Side-chain changes in a minibinder against ribosomal protein uS9

The target is bacterial uS9, a protein of the small ribosomal subunit.

Target sequence: MLELGAQETKIIHEVGSRKTARVKVWLRYPGEGKIIVNDKPMEEYFGGRTFFHVIARKPLELTGMKDQVDIIADAIGGGVSAQAQALAHGISKALTVLNPDLRSILKKEGLLKRDPREKERKKYGLKRARRAPQYSKR

The binder is a helical miniprotein of 77 residues.

Starting sequence: QEEEDRRREAYFEGFLRGAEARRPRMSAESRELLRDFRLVMRPLEVWELSPENKQYLFDRLAPLVRRLERAARREAQ

This is the structural model for those sequences.
């Protein structure tokens, strides 16, 4: 866990995407489990469609962080379903920055997808991590 | 102390409004700096933050102001 001097609060920004939907995510740790989407509580933004609430909360549920972080999300583009998926993607990326040990469970569930930009891929150095195919095609 | 933090917040908010008004005439570099500025401002607009958390965000905003001002002077020439 990264320290911010005496307060130990961390604020992380990531962007999630799905189709044409993009969601800018800010994660605050520690938090109270509040999620604000486009200046509204998440439940109000997605309305009575609880399926979208489940999608958006999945990374938090899988990692046990549901009541320990606060989320701000600014969603643009795409439909509501794509936005919920983009929100889940952005939250998953932010959780991985908060605690790298969470990456494996989030990746296993398909909640961390590759950034499509090739230059950012070079910056991350992911090519070396994927050298395993020498002995197997998987 | 809280009054000083409120003054700093108002300063940065005013700076953002001025930059947004100039956005259509900005270079790509300046628009990217403005995007970064908006990203840092967002928690200040939404969350109740401790003085330490506000200071953390102010420390990220101040260099962006300087870079945007420098870019604006270059672009005016």
């Amino acid at each position: 866990m990264l320290e911010l001097g005496a307060q130990e609060t961390k604020i992380i920004h990531e962007v999630g995407s799905r189709k044409t939907a993009r969601v800018k995510v800010w994660l605050r740790y520690p938090g109270e489990g509040k999620i604000i989407v486009n200046d509204k509580p998440m439940e109000e933004y997605f309305g009575g469609r609880t399926f979208f609430h489940v999608i958006a909360r999945k990374p938090l549920e899988l990692t046990g962080m549901k009541d320990q972080v606060d989320i701000i999300a600014d969603a643009i583009g795409g439909g509501v379903s794509a936005q919920a998926q983009a929100l889940a993607h952005g939250i998953s990326k932010a959780l991985t920055v908060l605690n790298p040990d969470l990456r494996s469970i989030l990746k296993k569930e398909g909640l961390l997808k590759r950034d499509p930009r090739e230059k950012e891929r070079k910056k991350y150095g992911l090519k070396r991590a994927r050298r395993a195919p020498q002995y197997s095609k998987r | 102390q809280e009054e000083e933090d409120r003054r700093r917040e108002a300063y940065f908010e005013g700076f953002l409004r001025g930059a947004e008004a100039r956005r259509p005439r900005m270079s790509a570099e300046s628009r990217e700096l403005l995007r970064d500025f908006r990203l840092v401002m967002r928690p200040l607009e939404v969350w109740e933050l401790s003085p330490e958390n506000k200071q953390y965000l102010f420390d990220r905003l101040a260099p962006l102001v300087r870079r945007l001002e420098r870019a604006a002077r270059r672009e005016a020439q």

The site lies mainly on the target's strands, where I11, W26 and I72 offer nonpolar surface among charged residues such as K24, R28, D70 and D74. Target loops add T9 and D39. The binder meets this surface with its second and third helices and the loop between them. All structures and binding effects here are computed estimates that await experimental testing. Each design is compared with the best so far, called the incumbent, and changes always refer to binder residues.

(1) W47->L is expected to weaken binding greatly. In the starting design, this loop tryptophan rests against target I11, W26, L27, R28, D70, I71 and I72. With leucine, no reliable complex emerges, probably because a smaller, branched side chain cannot cover the same surface.

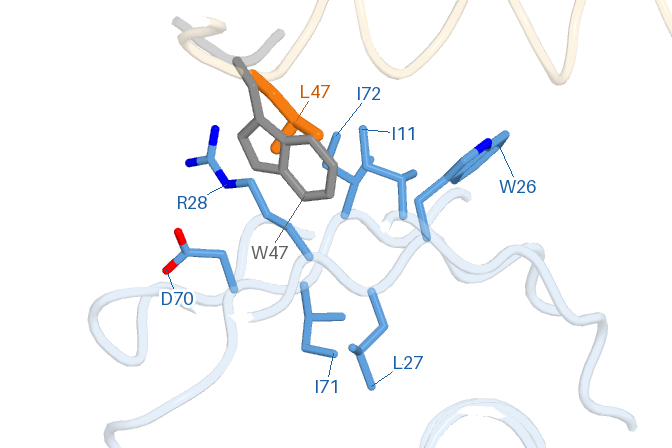
W47->L (old side chain gray, new orange) is laid onto the earlier pose near target residues (blue) including I11, W26 and I72. Throughout, dashed lines are the polar contacts of just the one model drawn; the text follows the consensus of the predictions, so the two can differ.

(2) Once P43->S/V46->A is introduced, the predicted interaction weakens sharply. In helix 2, P43 lies against target W26 and V46 against target I72. Both replacements offer less nonpolar surface, and the binder has no dependable placement, although this design cannot separate their effects.

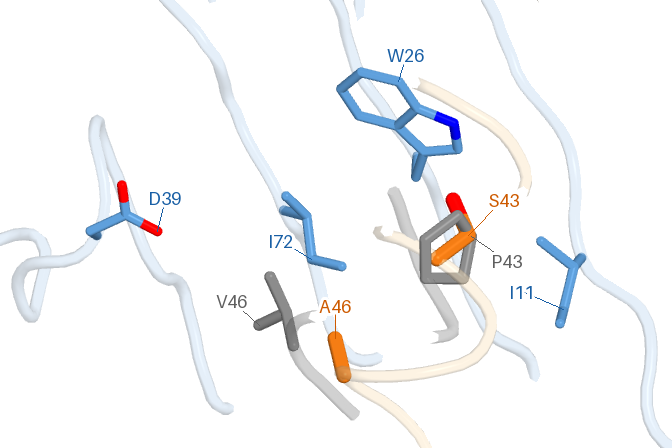
P43->S/V46->A is laid onto the earlier pose near target I11, W26, D39 and I72.

(3) With W47->F, the binder's modelled hold on the target loosens markedly. Phenylalanine keeps an aromatic ring at the loop position facing target I11, W26 and I72, yet the docking becomes uncertain. Aromatic character alone seems insufficient, and the size and shape of tryptophan's double ring probably matter.

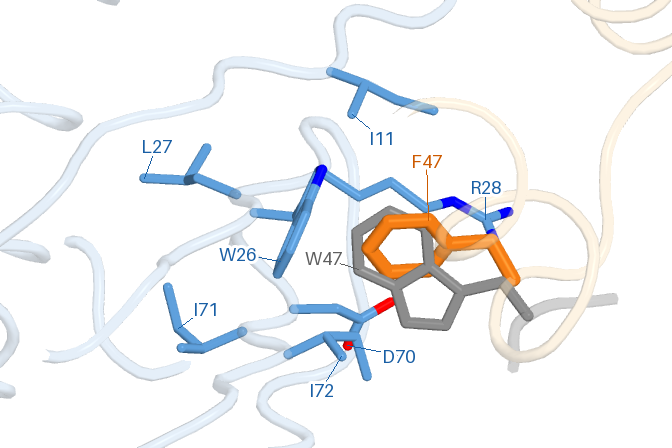
W47->F is shown with target I11, W26, R28 and I72.

(4) The prediction is that L49->A weakens binding severely. This loop leucine only grazes target I11 and R28, but with alanine no convincing complex forms. Such light contact hardly explains the loss, so leucine may instead support the loop that presents the binder's W47.

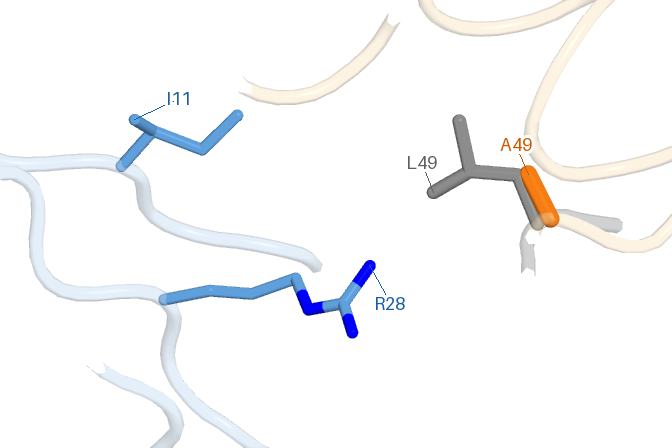
L49->A is shown with target I11 and R28.

(5) Once E48->L is introduced, the computed interaction becomes much weaker, and the binder's position is unresolved. In the incumbent, this loop residue hydrogen-bonds to target R28 through its backbone. Leucine could in principle do the same, so that contact does not account for the result.

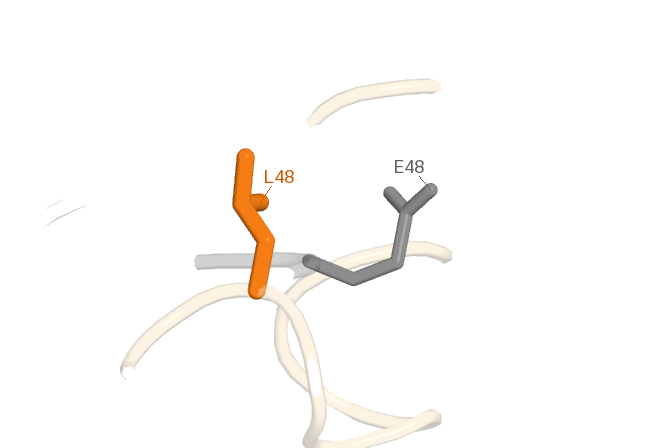
E48->L is shown, with no target residue close enough to draw.

(6) With L49->R, the predicted hold loosens greatly. A long, charged side chain replaces the leucine that brushes target I11 and R28, and no clear binding mode remains. Repulsion from R28 is possible, but since alanine also fares poorly, loss of leucine's nonpolar bulk is the simpler inference.

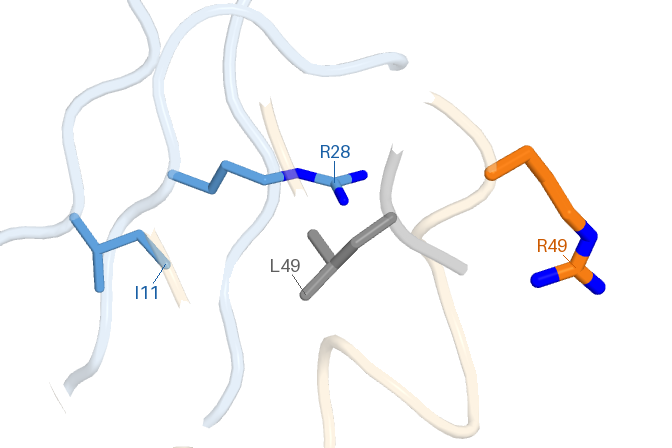
L49->R is shown with target I11 and R28.

(7) P43->S alone is expected to weaken binding substantially. Proline's ring sits against target W26, whereas the serine design cannot be placed with confidence. This change is therefore sufficient for a loss like that in design 2. A small polar side chain probably suits the tryptophan surface poorly, and it may also alter the shape of helix 2.

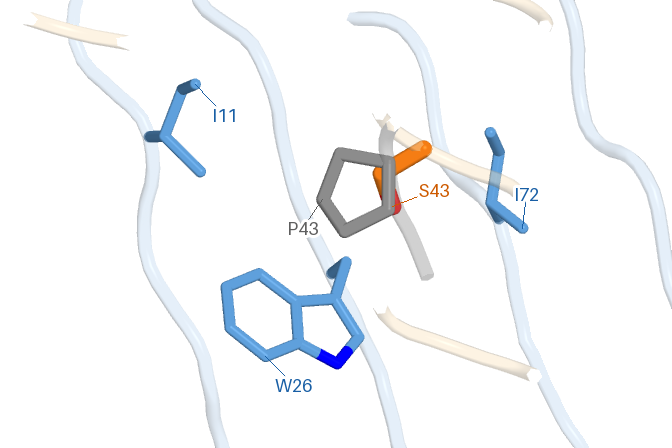
P43->S is shown with target I11, W26 and I72.

(8) Once R42->K is introduced, the predicted interaction strengthens. In helix 2, arginine contacts target W26 and forms salt bridges with target D39 and D74. Lysine keeps the D39 bridge and leans on target I72 as the binder shifts. Binder R35 now pairs with target D74, binder D36 pairs with target K24, and binder L39 gains contact with D74. The benefit plausibly comes from this rearrangement, which spreads charge pairing along the helix. This design becomes the incumbent.

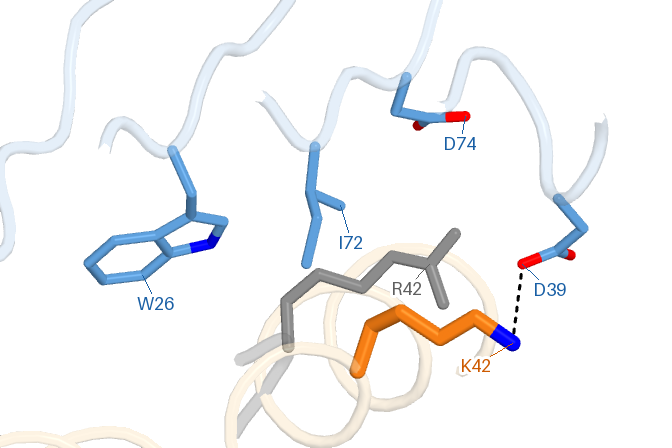
R42->K is shown with target W26, D39, I72 and D74.

(9) With F58->L, the modelled hold tightens. Neither side chain at this helix 3 position makes lasting contact with the target, so the interface does not explain the gain. Leucine may fit better within the binder itself. The change is carried forward with K42.

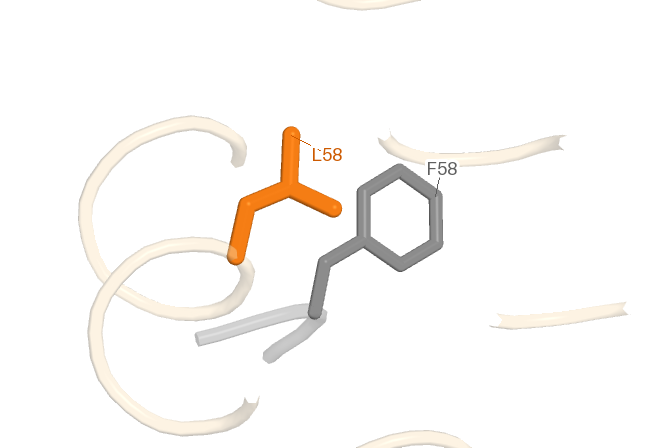
F58->L is shown, with no target residue near enough to draw.

(10) The expectation is that W47->E weakens binding drastically. The incumbent's tryptophan still spans target I11, W26, L27, R28, D70 and I72, while the glutamate design finds no credible placement. Glutamate gives up the broad ring, as the earlier replacements do, and would also bring negative charge close to nonpolar residues and D70.

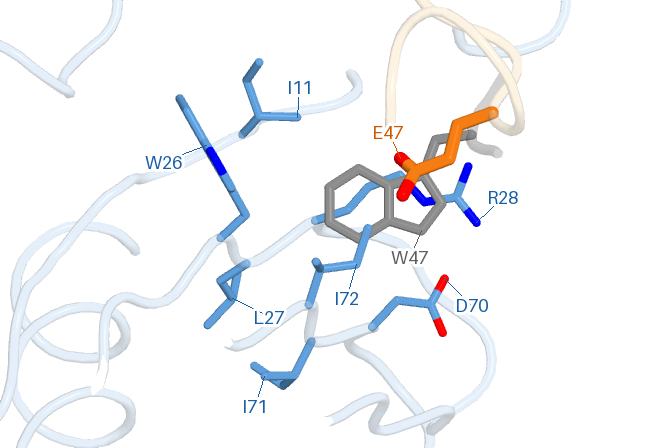
W47->E is laid onto the earlier pose near target I11, W26, R28, D70 and I72.

(11) Once A28->P/K42->R is introduced, the computed interaction weakens greatly. The binder adopts a different pose, with arginine regaining target W26 and D74, keeping the D39 bridge and giving up lysine's contact with I72. Position 28, also in helix 2, has no persistent target contact with either residue, though proline could disturb the helix. The loss agrees with the preference for lysine in design 8, but cannot be assigned to either change alone.

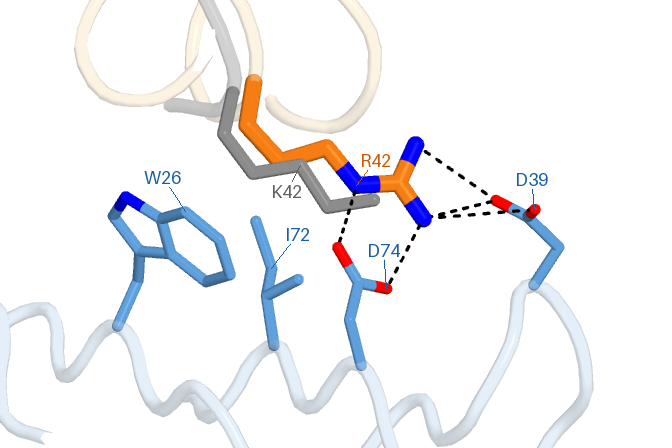
K42->R is shown near target W26, D39, I72 and D74, with the old binder laid onto the new pose.

(12) With L57->Y, the predicted hold loosens sharply. This helix 3 leucine nestles against target I11 and W26, and with tyrosine the model settles on no reliable arrangement. The larger, rigid ring and its hydroxyl probably do not fit the space that leucine fills.

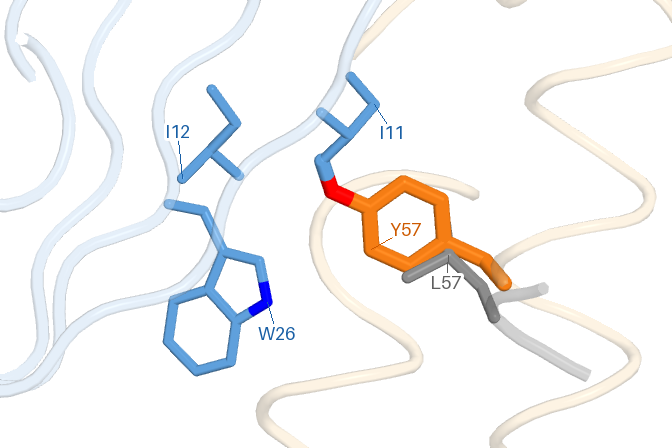
L57->Y is shown with target I11, I12 and W26.

(13) R60->H is predicted to weaken binding considerably. From helix 3, arginine reaches both target H13 and W26, whereas histidine touches only W26. Shorter reach or loss of positive charge may be responsible, although the missing contact seems modest for so large an effect.

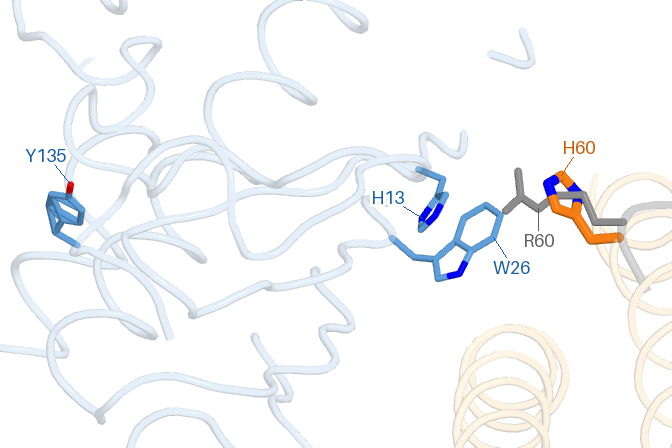
R60->H is shown with target H13, W26 and Y135.

(14) Once V40->D/V46->I is introduced, the modelled interaction strengthens. Both helix 2 valines make only marginal contact in the incumbent. Aspartate now lies against target W26 and hydrogen-bonds to it, presumably at the ring NH, while the longer isoleucine settles onto target I72. Binder L39 loses its backbone hydrogen bond to W26. The new contacts appear to outweigh that loss, though neither change can be credited separately. Both enter the incumbent.

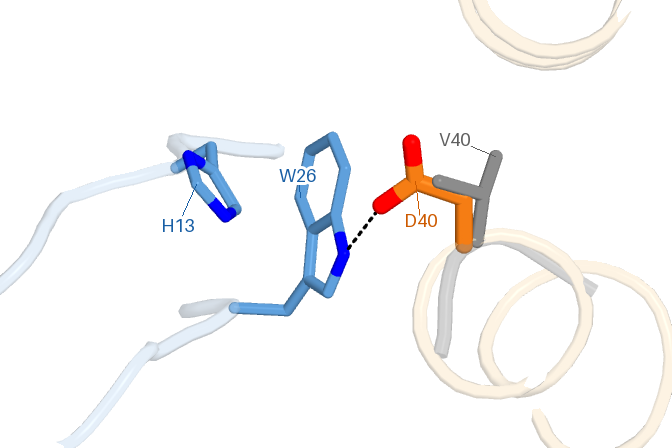
V40->D is shown with target H13 and W26.

(15) With N53->Q, the computed hold loosens. Both amides at this helix 3 position hydrogen-bond to the backbone of target T9 and contact target I11. Glutamine adds packing against T9, but binder R35 loses its packing against target D74. The longer side chain may nudge the binder out of its preferred position.

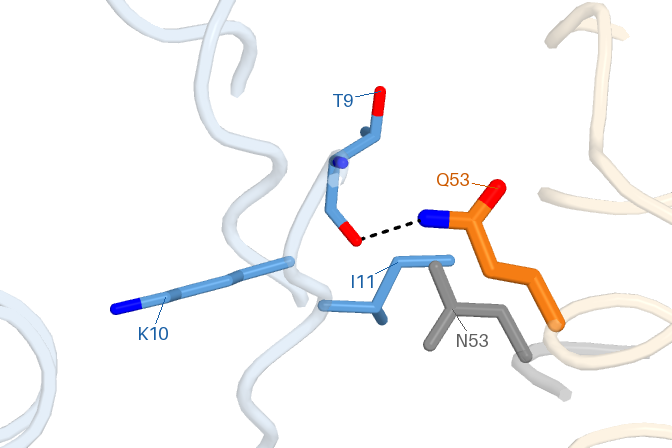
N53->Q is shown with target T9, K10 and I11.

(16) The prediction is that S50->T weakens binding severely, leaving the binder's placement in doubt. This loop serine has no consistent target contact, so the interface offers no explanation. Threonine's extra methyl group might disturb the turn into helix 3.

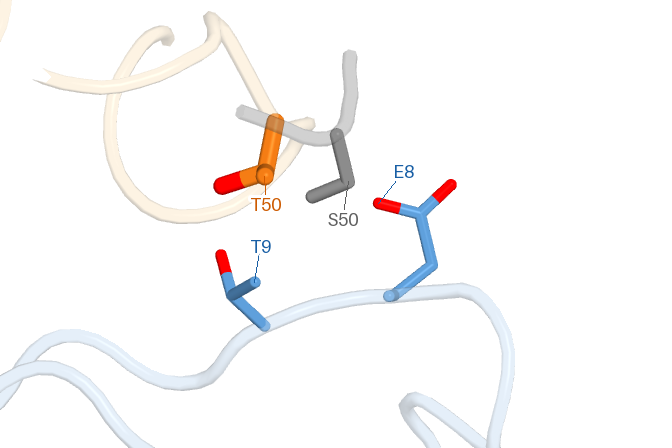
S50->T is shown with target E8 and T9.

(17) Once G14->R is introduced, the predicted interaction becomes far weaker, with no trustworthy complex. The glycine lies in helix 1 and makes no sustained contact with the target. The cause is unclear, but a bulky arginine could disrupt packing between the binder's helices.

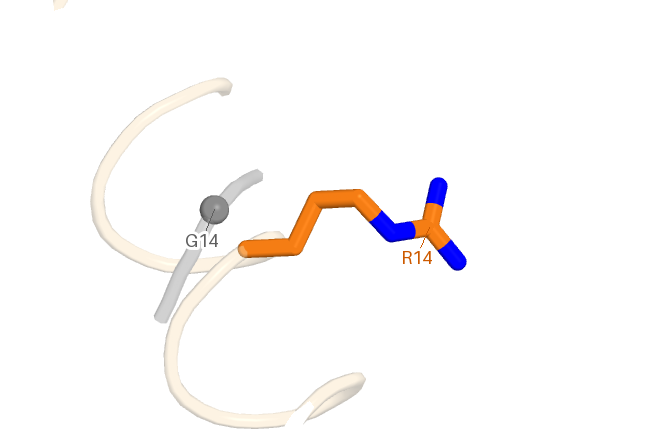
G14->R is laid onto the earlier pose, with no target residue close enough to draw.

(18) With E48->P/N53->Q, the modelled hold loosens. Proline in the loop rests against target R28, but the backbone hydrogen bond to that residue disappears. Glutamine keeps the bond to the target T9 backbone and the contact with I11, and adds another hydrogen bond to T9. Since N53->Q is already unfavorable alone, proline's contribution is uncertain.

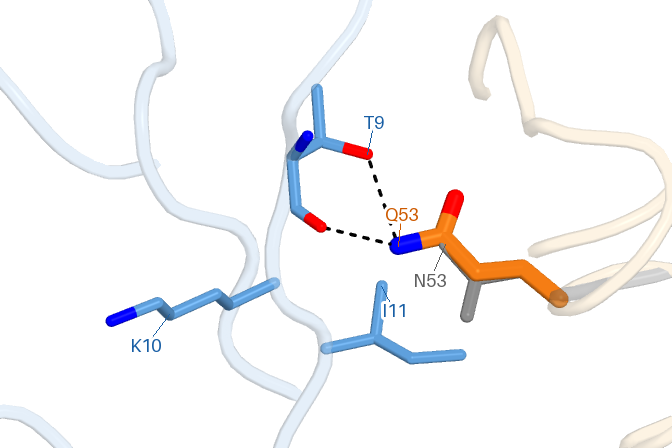
N53->Q is shown near target T9, K10 and I11, with the old binder laid onto the new pose.

(19) W47->E, now made in the incumbent carrying D40 and I46, is expected to weaken binding greatly. Tryptophan covers the patch formed by target I11, W26 to R28 and D70 to I72, and glutamate again leaves the docking unresolved. The added helix 2 contacts apparently cannot compensate for losing the ring.

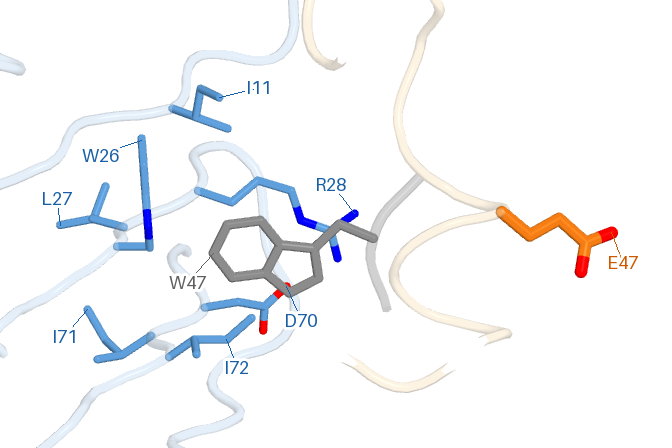
W47->E is laid onto the earlier pose beside target I11, W26, R28 and I72.

The best design overall is design 14, which carries V40->D/R42->K/V46->I/F58->L. It is predicted to bind far better than the starting design, and its interface is modelled with confidence.

Final sequence: QEEEDRRREAYFEGFLRGAEARRPRMSAESRELLRDFRLDMKPLEIWELSPENKQYLLDRLAPLVRRLERAARREAQ

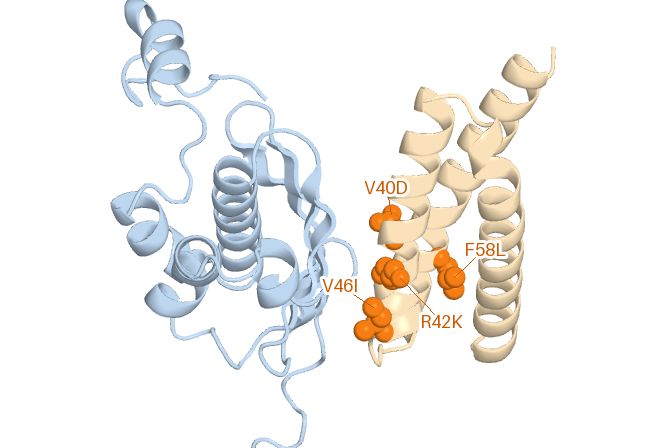
The final complex shows the target in pale blue, the binder in pale orange and the side chains that differ from the start as orange spheres.

For this target, the predictions favor close packing around its I11, W26 and I72. On the binder, position 47 calls for tryptophan, with leucine, phenylalanine and glutamate all strongly disfavored. Proline at 43, leucine at 57 and arginine at 60 are preferred against target W26, which binder L39 and Y56 also touch. Aspartate at 40 and isoleucine at 46 are favored as a pair, supplying a hydrogen bond to target W26 and nonpolar contact with target I72.

Around this core, the predictions favor complementary polar groups of suitable length. Lysine is preferred to arginine at 42, facing target D39, in a pose that pairs binder R35 with target D74 and binder D36 with target K24. Asparagine is preferred to glutamine at 53, where it bonds to the target T9 backbone. Away from direct contact, leucine is favored at 58.

The computed results argue against shrinking the side chain at 43 or 47, placing tyrosine at 57, or altering the loop residues E48, L49 and S50. They also favor keeping G14, since even positions with little or no target contact can carry a large predicted cost.